The target is a DUF1599 domain-containing protein from an archaeon, possibly a single domain of it.

Target sequence: MIKIITDEMLELVDEFTNKMNHMLEEKFPKYKDSWRDTNIGDLRTKIGEQMKGITDIMMTGYEFDREKVKRKLIHIANYCLFTYNKMDE

Starting minibinder sequence: SEKKEKNEEIKAALSAVISQYEGGEISANDFAIEGLNLIGQARKNSELPELEKRIDENPGFFDVSQVIDLAKLVIKEIEEIDKKQ

Predicted starting complex, target first:
Amino acid sequence: MIKIITDEMLELVDEFTNKMNHMLEEKFPKYKDSWRDTNIGDLRTKIGEQMKGITDIMMTGYEFDREKVKRKLIHIANYCLFTYNKMDE
Amino acid sequence: SEKKEKNEEIKAALSAVISQYEGGEISANDFAIEGLNLIGQARKNSELPELEKRIDENPGFFDVSQVIDLAKLVIKEIEEIDKKQ
Repeated sequence: MIKIITDEMLELVDEFTNKMNHMLEEKFPKYKDSWRDTNIGDLRTKIGEQMKGITDIMMTGYEFDREKVKRKLIHIANYCLFTYNKMDE
Repeated sequence: SEKKEKNEEIKAALSAVISQYEGGEISANDFAIEGLNLIGQARKNSELPELEKRIDENPGFFDVSQVIDLAKLVIKEIEEIDKKQ
């Protein structure tokens, strides 16, 4: 296999994916596989809610909480993952 | 009033940071972060209904041109508040 991306980018992808996995494990006891029954419009709405939350954090008028923004980005990524897999249905 | 004085400081700071960006003195990223901080200060100091409407229409991250547009809207709304006083 020809390596096209840098080791640094692979590490960033691994770190991000690990955070996605951690959140999925955290949410699994309550939600299990419920994303399979969620419609794409609801997933879009959830992404929008996270984006609004990011705006509110960044416009706090003080130094914003970067970790809260990062957590909302992980939420969005997982909603994108669910939406992506629903395209196979 | 204290609110008016704070709003004048915010207007001046927004104008200054836009000029610094346009003059190449600060990066696009530093401009966007400082601009959003100043917009946030304005949101805490006064009710800015047109700003809130604009944010609700396009929440999330803002590019440089969007931060400039929001900053100019804040300046305009502050000036409208000043006219009522």

Every structure and binding outcome here comes from computation, and none has been measured.

## Variant 1

Is a binder with Ile33→Trp, Arg43→Met and Gly60→Val worse at binding the target than the starting design? Yes, it is predicted to be worse. The substitutions enlarge one helix 2 side chain, remove the charge from another and stiffen a loop. Neither design has a reliable modelled position on the target, so contacts cannot explain the decline.

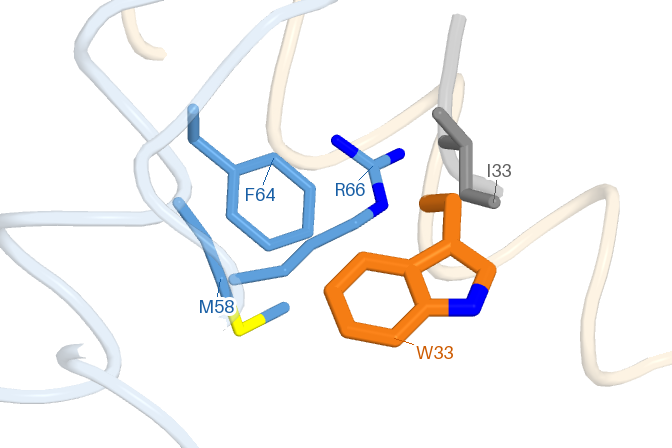
Ile33→Trp near target Met58, Phe64 and Arg66, with the old side chain gray, the new one orange and target residues blue. Only one of the repeated predictions is pictured each time, with dashes for its possible hydrogen bonds; the text goes by what most predictions agree on, which may be fewer bonds.

## Variant 2

Is Pro59→Ala, in a binder loop, harmful or helpful? Neither, the prediction suggests. Alanine frees the backbone from proline's ring, but the binder's placement remains uncertain, and the starting design is kept.

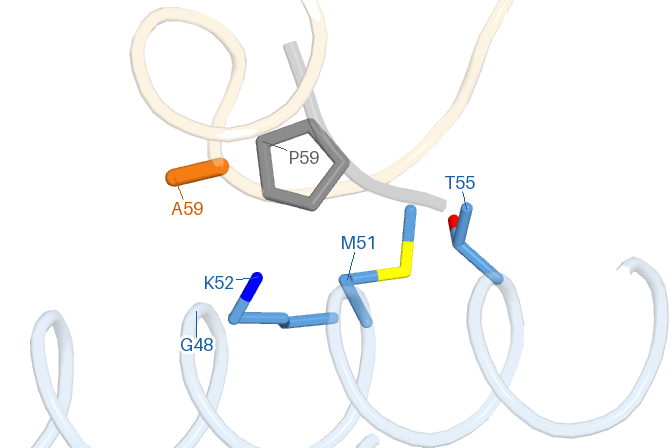
Pro59→Ala with target Gly48, Met51, Lys52 and Thr55.

## Variant 3

Could Gln41→Tyr, Gly60→Ile, Phe61→Pro and Leu70→Tyr cost the binder some of its grip? Yes, the predicted grip loosens. Helices 2 and 4 each gain an aromatic ring, while the loop loses one and becomes more constrained. With no dependable interface before or after, the cause is unclear.

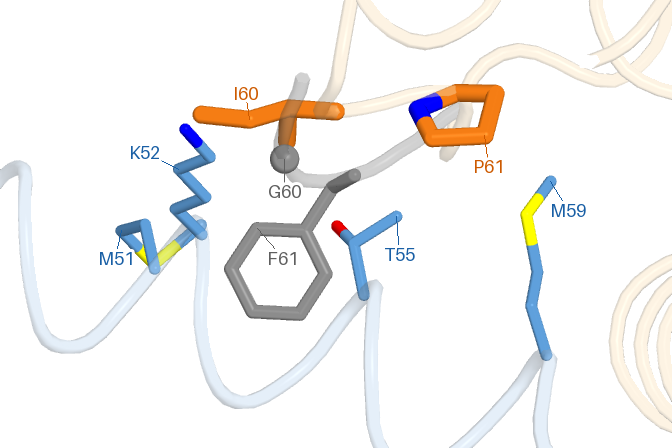
Phe61→Pro and Gly60→Ile with target Met51, Lys52, Thr55 and Met59, the old binder overlaid on the new pose.

## Variant 4

Is the variant with Gly40→Leu, Arg43→Asn, Asp56→Thr and Phe61→Tyr going to bind the target worse? Yes, worse, as modelled. Helix 2 gains bulk, helices 2 and 3 each lose a charge, and the loop's ring gains a hydroxyl. The docking is still too uncertain to single out a cause.

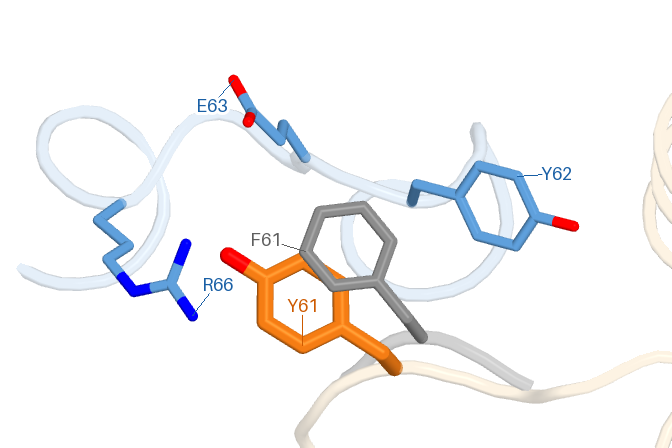
Phe61→Tyr with target Tyr62, Glu63 and Arg66, the old binder overlaid on the new pose.

## Variant 5

Does Gly40→Gln push the binder's affinity up or down? Down, by prediction. There are no trustworthy contacts to compare, but this lone substitution suggests that a long side chain is unwelcome at this point on helix 2.

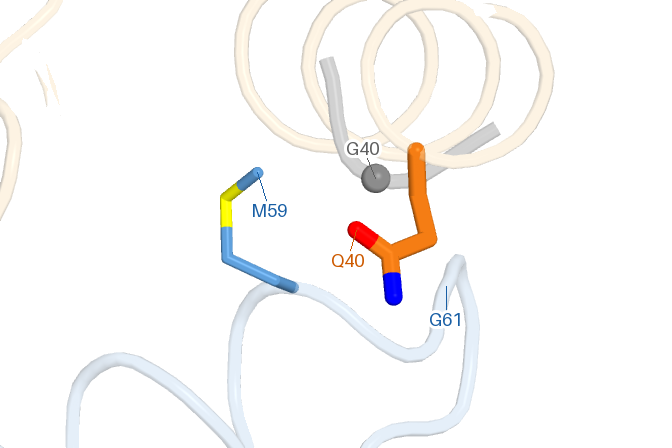
Gly40→Gln with target Met59 and Gly61.

## Variant 6

Does the variant with Gly35→Val, Ile39→Val and Pro59→Ala bind worse than the best design so far? Yes, its computed binding is worse. Pro59→Ala alone made little difference, so suspicion falls on the two helix 2 valines, although no clear binding mode emerges to show why.

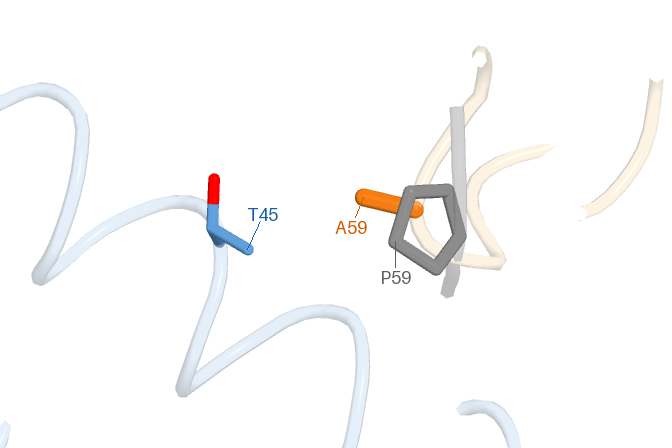
Pro59→Ala with target Thr45, the old binder overlaid on the new pose.

## Variant 7

Are Ile39→Asp, Arg43→Met, Asp56→Glu and Phe61→Met harmful or helpful together? Harmful, according to the prediction. Helix 2 trades a hydrophobic residue for an acid and loses a positive charge, helix 3 gets a longer acid, and the loop loses a ring. Placement stays unresolved, leaving no contacts to explain the result.

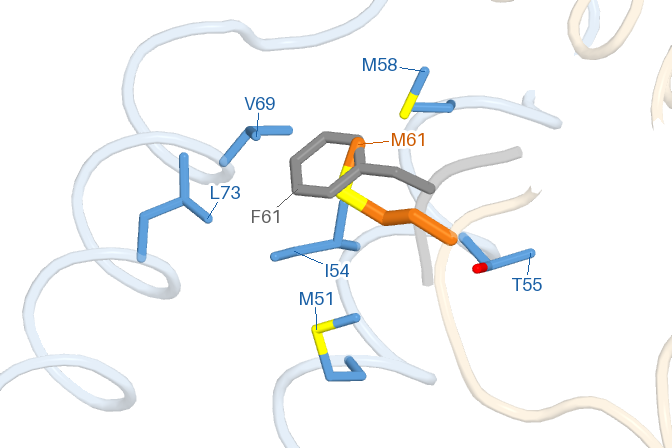
Phe61→Met with target Met51, Ile54, Thr55, Met58, Val69 and Leu73.

## Variant 8

Could Leu36→Phe, Gln41→Glu, Gly60→Lys and Lys83→Asp weaken the binder's grip? Yes, the modelled grip loosens. Charges change in helix 2, the loop and helix 4, and helix 2 also gains a ring. Again no interface is reliable enough to interpret, and the starting design remains the best so far.

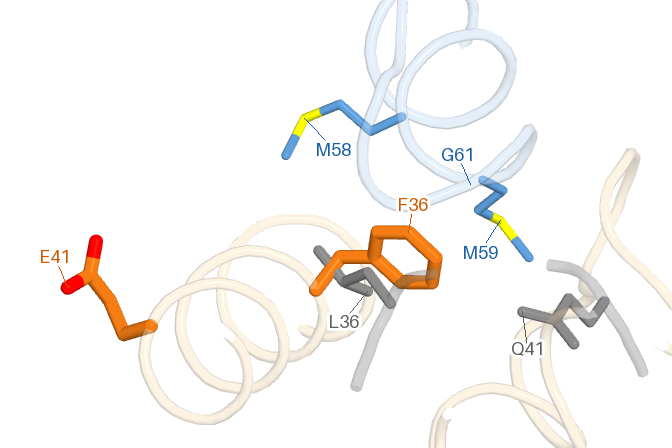
Leu36→Phe and Gln41→Glu with target Met58, Met59 and Gly61.

## Variant 9

Is the Lys44→Asn variant going to bind the target worse? No, it is predicted to bind better, and it becomes the best design so far. With lysine at this helix 2 position, the binder had no clear placement. Now it has one, and Asn44 hydrogen-bonds to the backbone of Thr60 in a target loop. Asparagine's short amide can both donate and accept hydrogen bonds, and it plausibly fixes the helix against that loop better than a long, mobile lysine.

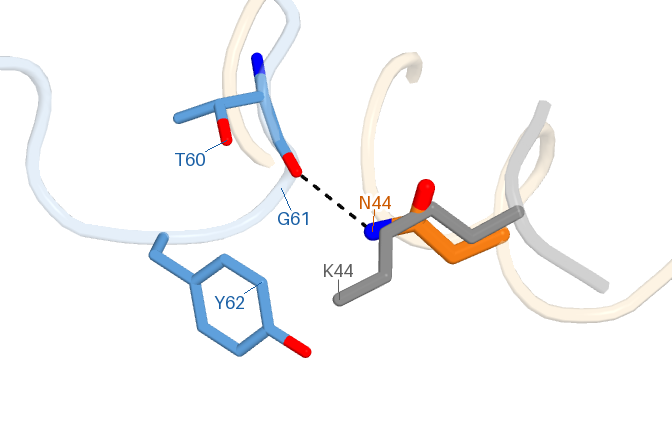
Lys44→Asn with target Thr60, Gly61 and Tyr62.

## Variant 10

Do Gly40→Lys, Gln41→Asn and Pro59→Val move affinity up or down? Sharply down, in the prediction. Binder Gly40 had grazed target Met59, Thr60 and Gly61, Gln41 had rested on target Gly61, and Pro59 on target Lys52. Afterwards the binder cannot be placed reliably. Lysine may crowd the close approach that glycine allows, which would fit the setbacks with leucine and glutamine at position 40, but it is not tested alone.

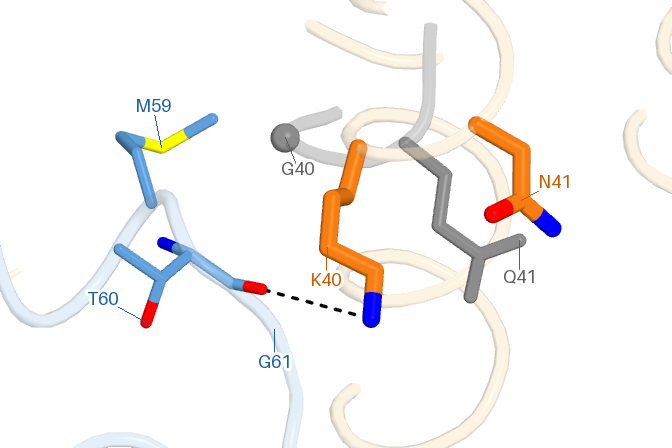
Gly40→Lys and Gln41→Asn with target Met59, Thr60 and Gly61.

## Variant 11

Is the Asn37→Arg variant worse at binding than the best design so far? No, it is predicted to be about equivalent. Asn37, in helix 2, hydrogen-bonds to the backbone of target Tyr62, whereas arginine lies against target Gly61 and Tyr62. Binder Gln41 gains a hydrogen bond to the target's Gly61 backbone, while binder Ile39 loses its packing with target Met59. The gains and losses appear to cancel, and Asn37 stays.

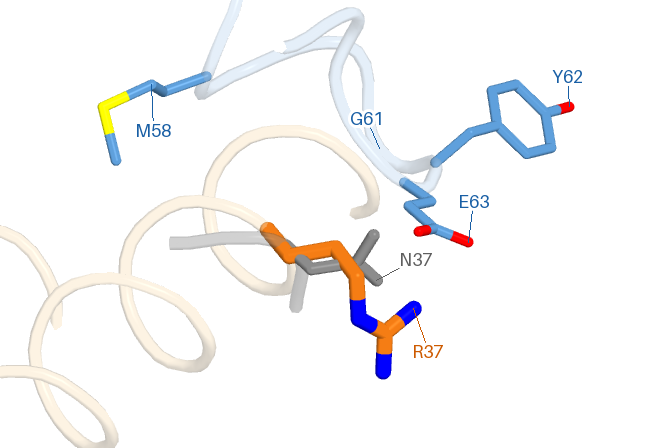
Asn37→Arg with target Met58, Gly61, Tyr62 and Glu63.

## Variant 12

Is the combination of Ile39→Trp, Arg43→His and Phe62→Tyr harmful or helpful? Very harmful, as modelled. All three original residues had pressed against target Met59, two from helix 2 and one from the loop, with Phe62 also meeting target Thr55. The variant has no dependable docking. Reshaping three neighbours of one methionine may spoil the fit around it.

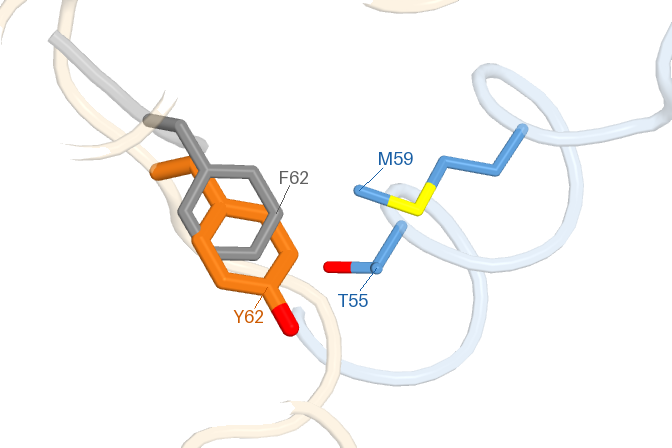
Phe62→Tyr with target Thr55 and Met59, the variant overlaid on the earlier design's pose.

## Variant 13

Could Asn37→Arg, Ile55→Phe and Leu70→Asn cost the binder some grip? Yes, the predicted grip loosens greatly, and the placement becomes uncertain. Asn37 had bonded to the target's Tyr62 backbone, but arginine alone was tolerated there. That points toward Ile55 in helix 3, which lay against target Met59, or Leu70 in helix 4, which brushed it. A bulky ring or a polar amide could disturb that hydrophobic setting.

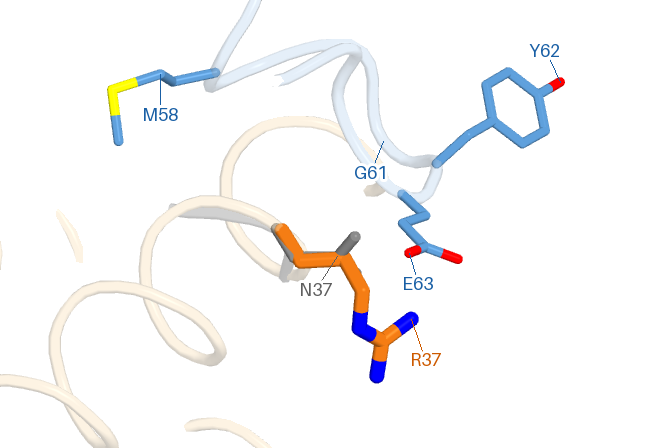
Asn37→Arg with target Met58, Gly61, Tyr62 and Glu63, the variant overlaid on the earlier design's pose.

## Variant 14

Is the variant with Ile33→Glu, Asn37→Phe and Phe61→Trp going to bind worse? Yes, far worse by prediction, with no reliable interface left. Binder Ile33 had skimmed target Phe64, Asn37 had bonded to the target's Tyr62 backbone, and Phe61 had nestled among target Met51, Ile54, Met58 and Leu73. Glutamate brings charge toward an aromatic ring, phenylalanine cannot supply the side-chain hydrogen bond, and tryptophan may overfill the hydrophobic patch. Any of these could contribute.

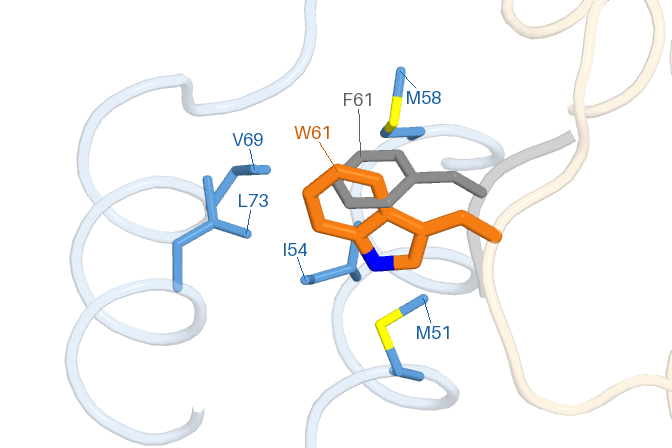
Phe61→Trp with target Met51, Ile54, Met58, Val69 and Leu73, the variant overlaid on the earlier design's pose.

## Variant 15

Do Pro59→Lys, Phe62→Leu and Leu70→Ile push affinity up or down? Up, the prediction says, and all three are carried forward. In the loop, Pro59 had rested on target Lys52, while lysine only brushes target Gly48 and Lys52. Leu62 keeps phenylalanine's contact with target Thr55 but not with Met59. Ile70 loses leucine's faint touch on target Met59, and binder Arg43 also eases away from it. These thinner contacts do not explain the gain.

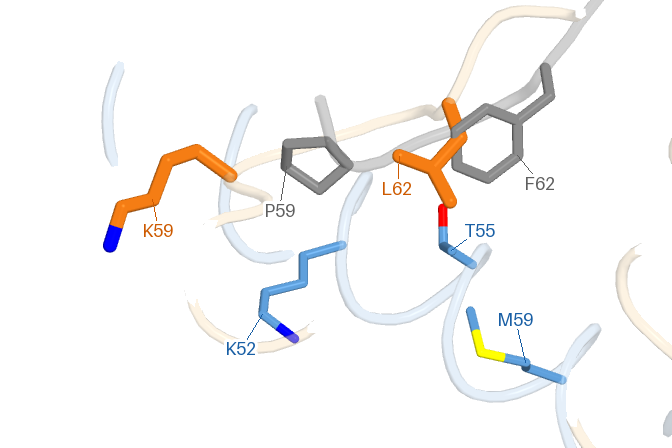
Phe62→Leu and Pro59→Lys with target Lys52, Thr55 and Met59.

## Variant 16

Is the variant with Asn29→Trp, Ala32→Glu and Glu34→Arg worse at binding than the best design so far? No, it is computed to be better, and all three substitutions are kept. None of these helix 2 positions had a consistent target contact. Now Trp29 lies against target Met58, Glu32 grazes it and Arg34 remains clear of the target, while binder Leu36 loses its packing with target Met59. Tryptophan's broad ring suits methionine and is a plausible source of the gain, though it is not tested alone.

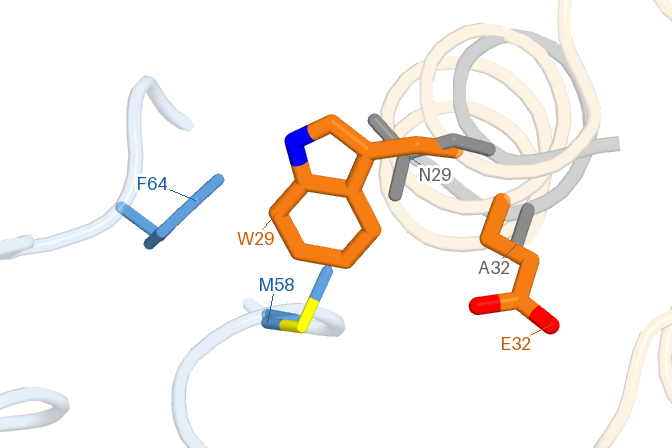
Asn29→Trp and Ala32→Glu with target Met58 and Phe64.

## Variant 17

Are Leu36→Phe, Arg43→Lys and Asn44→Lys harmful or helpful? Strongly harmful, the prediction suggests. Along helix 2, Leu36 had sat against target Met58, Arg43 had brushed target Met59, and Asn44 had bonded to the target's Thr60 backbone. The binder now lacks a clear placement, as it did earlier with Lys44. That reversal is the leading suspect, although the other substitutions may add to the loss.

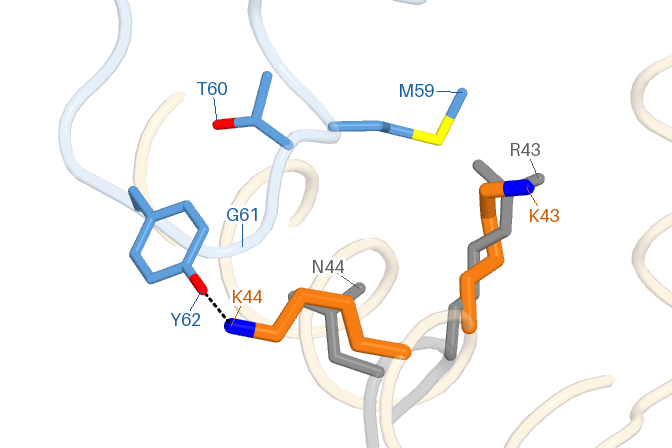
Asn44→Lys and Arg43→Lys with target Met59, Thr60, Gly61 and Tyr62.

## Variant 18

Could Gly60→Gln cost the binder some of its grip? Yes, the modelled grip loosens, and glycine stays. The backbone of binder Gly60 hydrogen-bonds to target Thr55. Glutamine loses that bond and makes only glancing contacts with target Gly48, Met51, Lys52 and Thr55. Glycine probably gives the loop the shape or closeness it needs, consistent with the poorer variants carrying valine, isoleucine or lysine here.

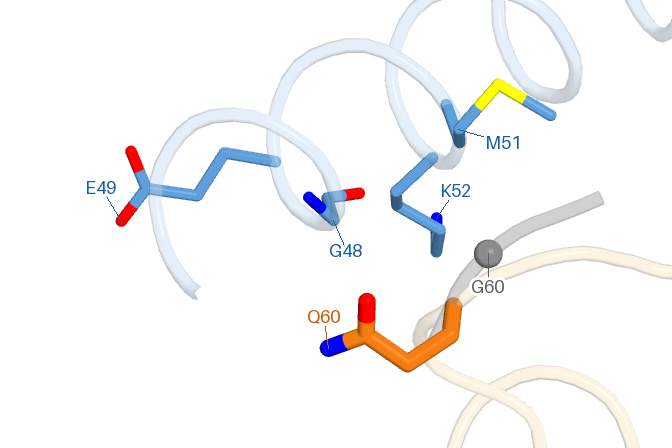
Gly60→Gln with target Gly48, Glu49, Met51 and Lys52.

## Variant 19

Is the variant with Ile33→Leu, Ile55→Val, Asp56→Lys and Asp63→Thr going to bind worse? No, better by prediction, and all four are retained. Leu33 rests on target Phe64, as isoleucine did. In helix 3, Val55 only skims target Lys52 and Met59, where isoleucine had pressed against Met59. Positions 56 and 63 make no lasting target contact before or after, though both shed a negative charge. The contacts offer no clear reason for the improvement.

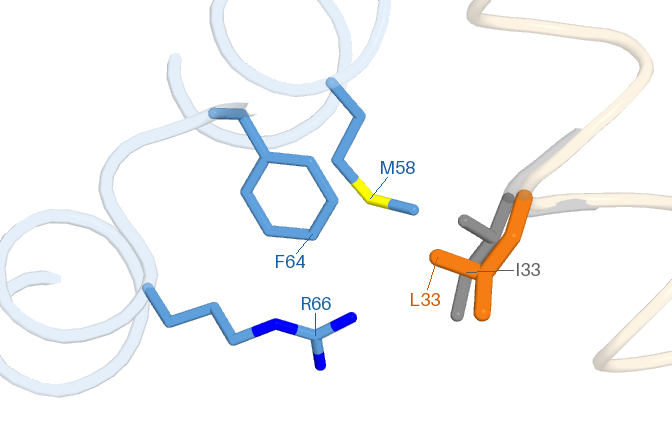
Ile33→Leu with target Met58, Phe64 and Arg66.

## What the target wants

Variant 19 is the best design overall, combining its substitutions with those of variants 9, 15 and 16. It is predicted to bind far better than the starting design, with a confidently modelled interface.

Final sequence: SEKKEKNEEIKAALSAVISQYEGGEISAWDFELRGLNLIGQARNNSELPELEKRVKENKGFLTVSQVIDIAKLVIKEIEEIDKKQ

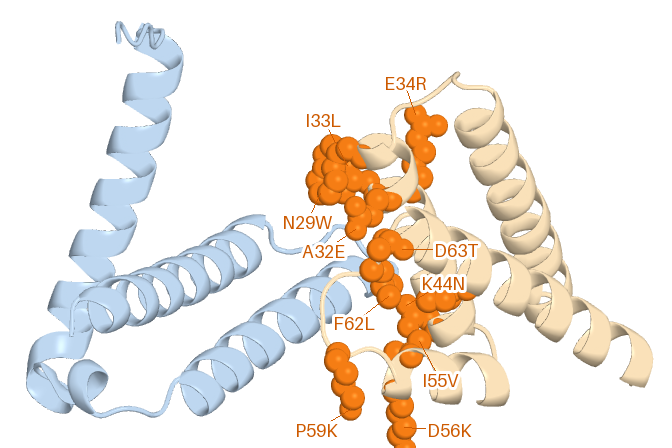
The final complex, with the target pale blue, the binder pale orange and side chains that differ from the start as orange spheres.

The predictions favor a binder that covers a hydrophobic stretch of target helix and hydrogen-bonds to the backbone of the loop that follows. On binder helix 2, the best-supported choice is the short amide of Asn44, bonded to target Thr60. Asn37 bonds to target Tyr62, though arginine does about as well, and both Asn37 and Gln41 rest on target Gly61. The same helix supplies nonpolar surface: Trp29 and Leu36 for target Met58, Leu33 for target Phe64, and Ile39 and the long side chain of Arg43 for target Met59.

In the binder loop, the predictions favor Gly60 for its backbone bond to target Thr55, the ring of Phe61 against target Met51 and Ile54, and a hydrophobic Leu62 against target Thr55.

They argue against lysine at binder position 44 and against replacing Gly40 or Gly60. Replacing Phe61 or putting larger residues at positions 36, 39 and 55 also looks unfavorable, though that evidence comes only from variants with several substitutions.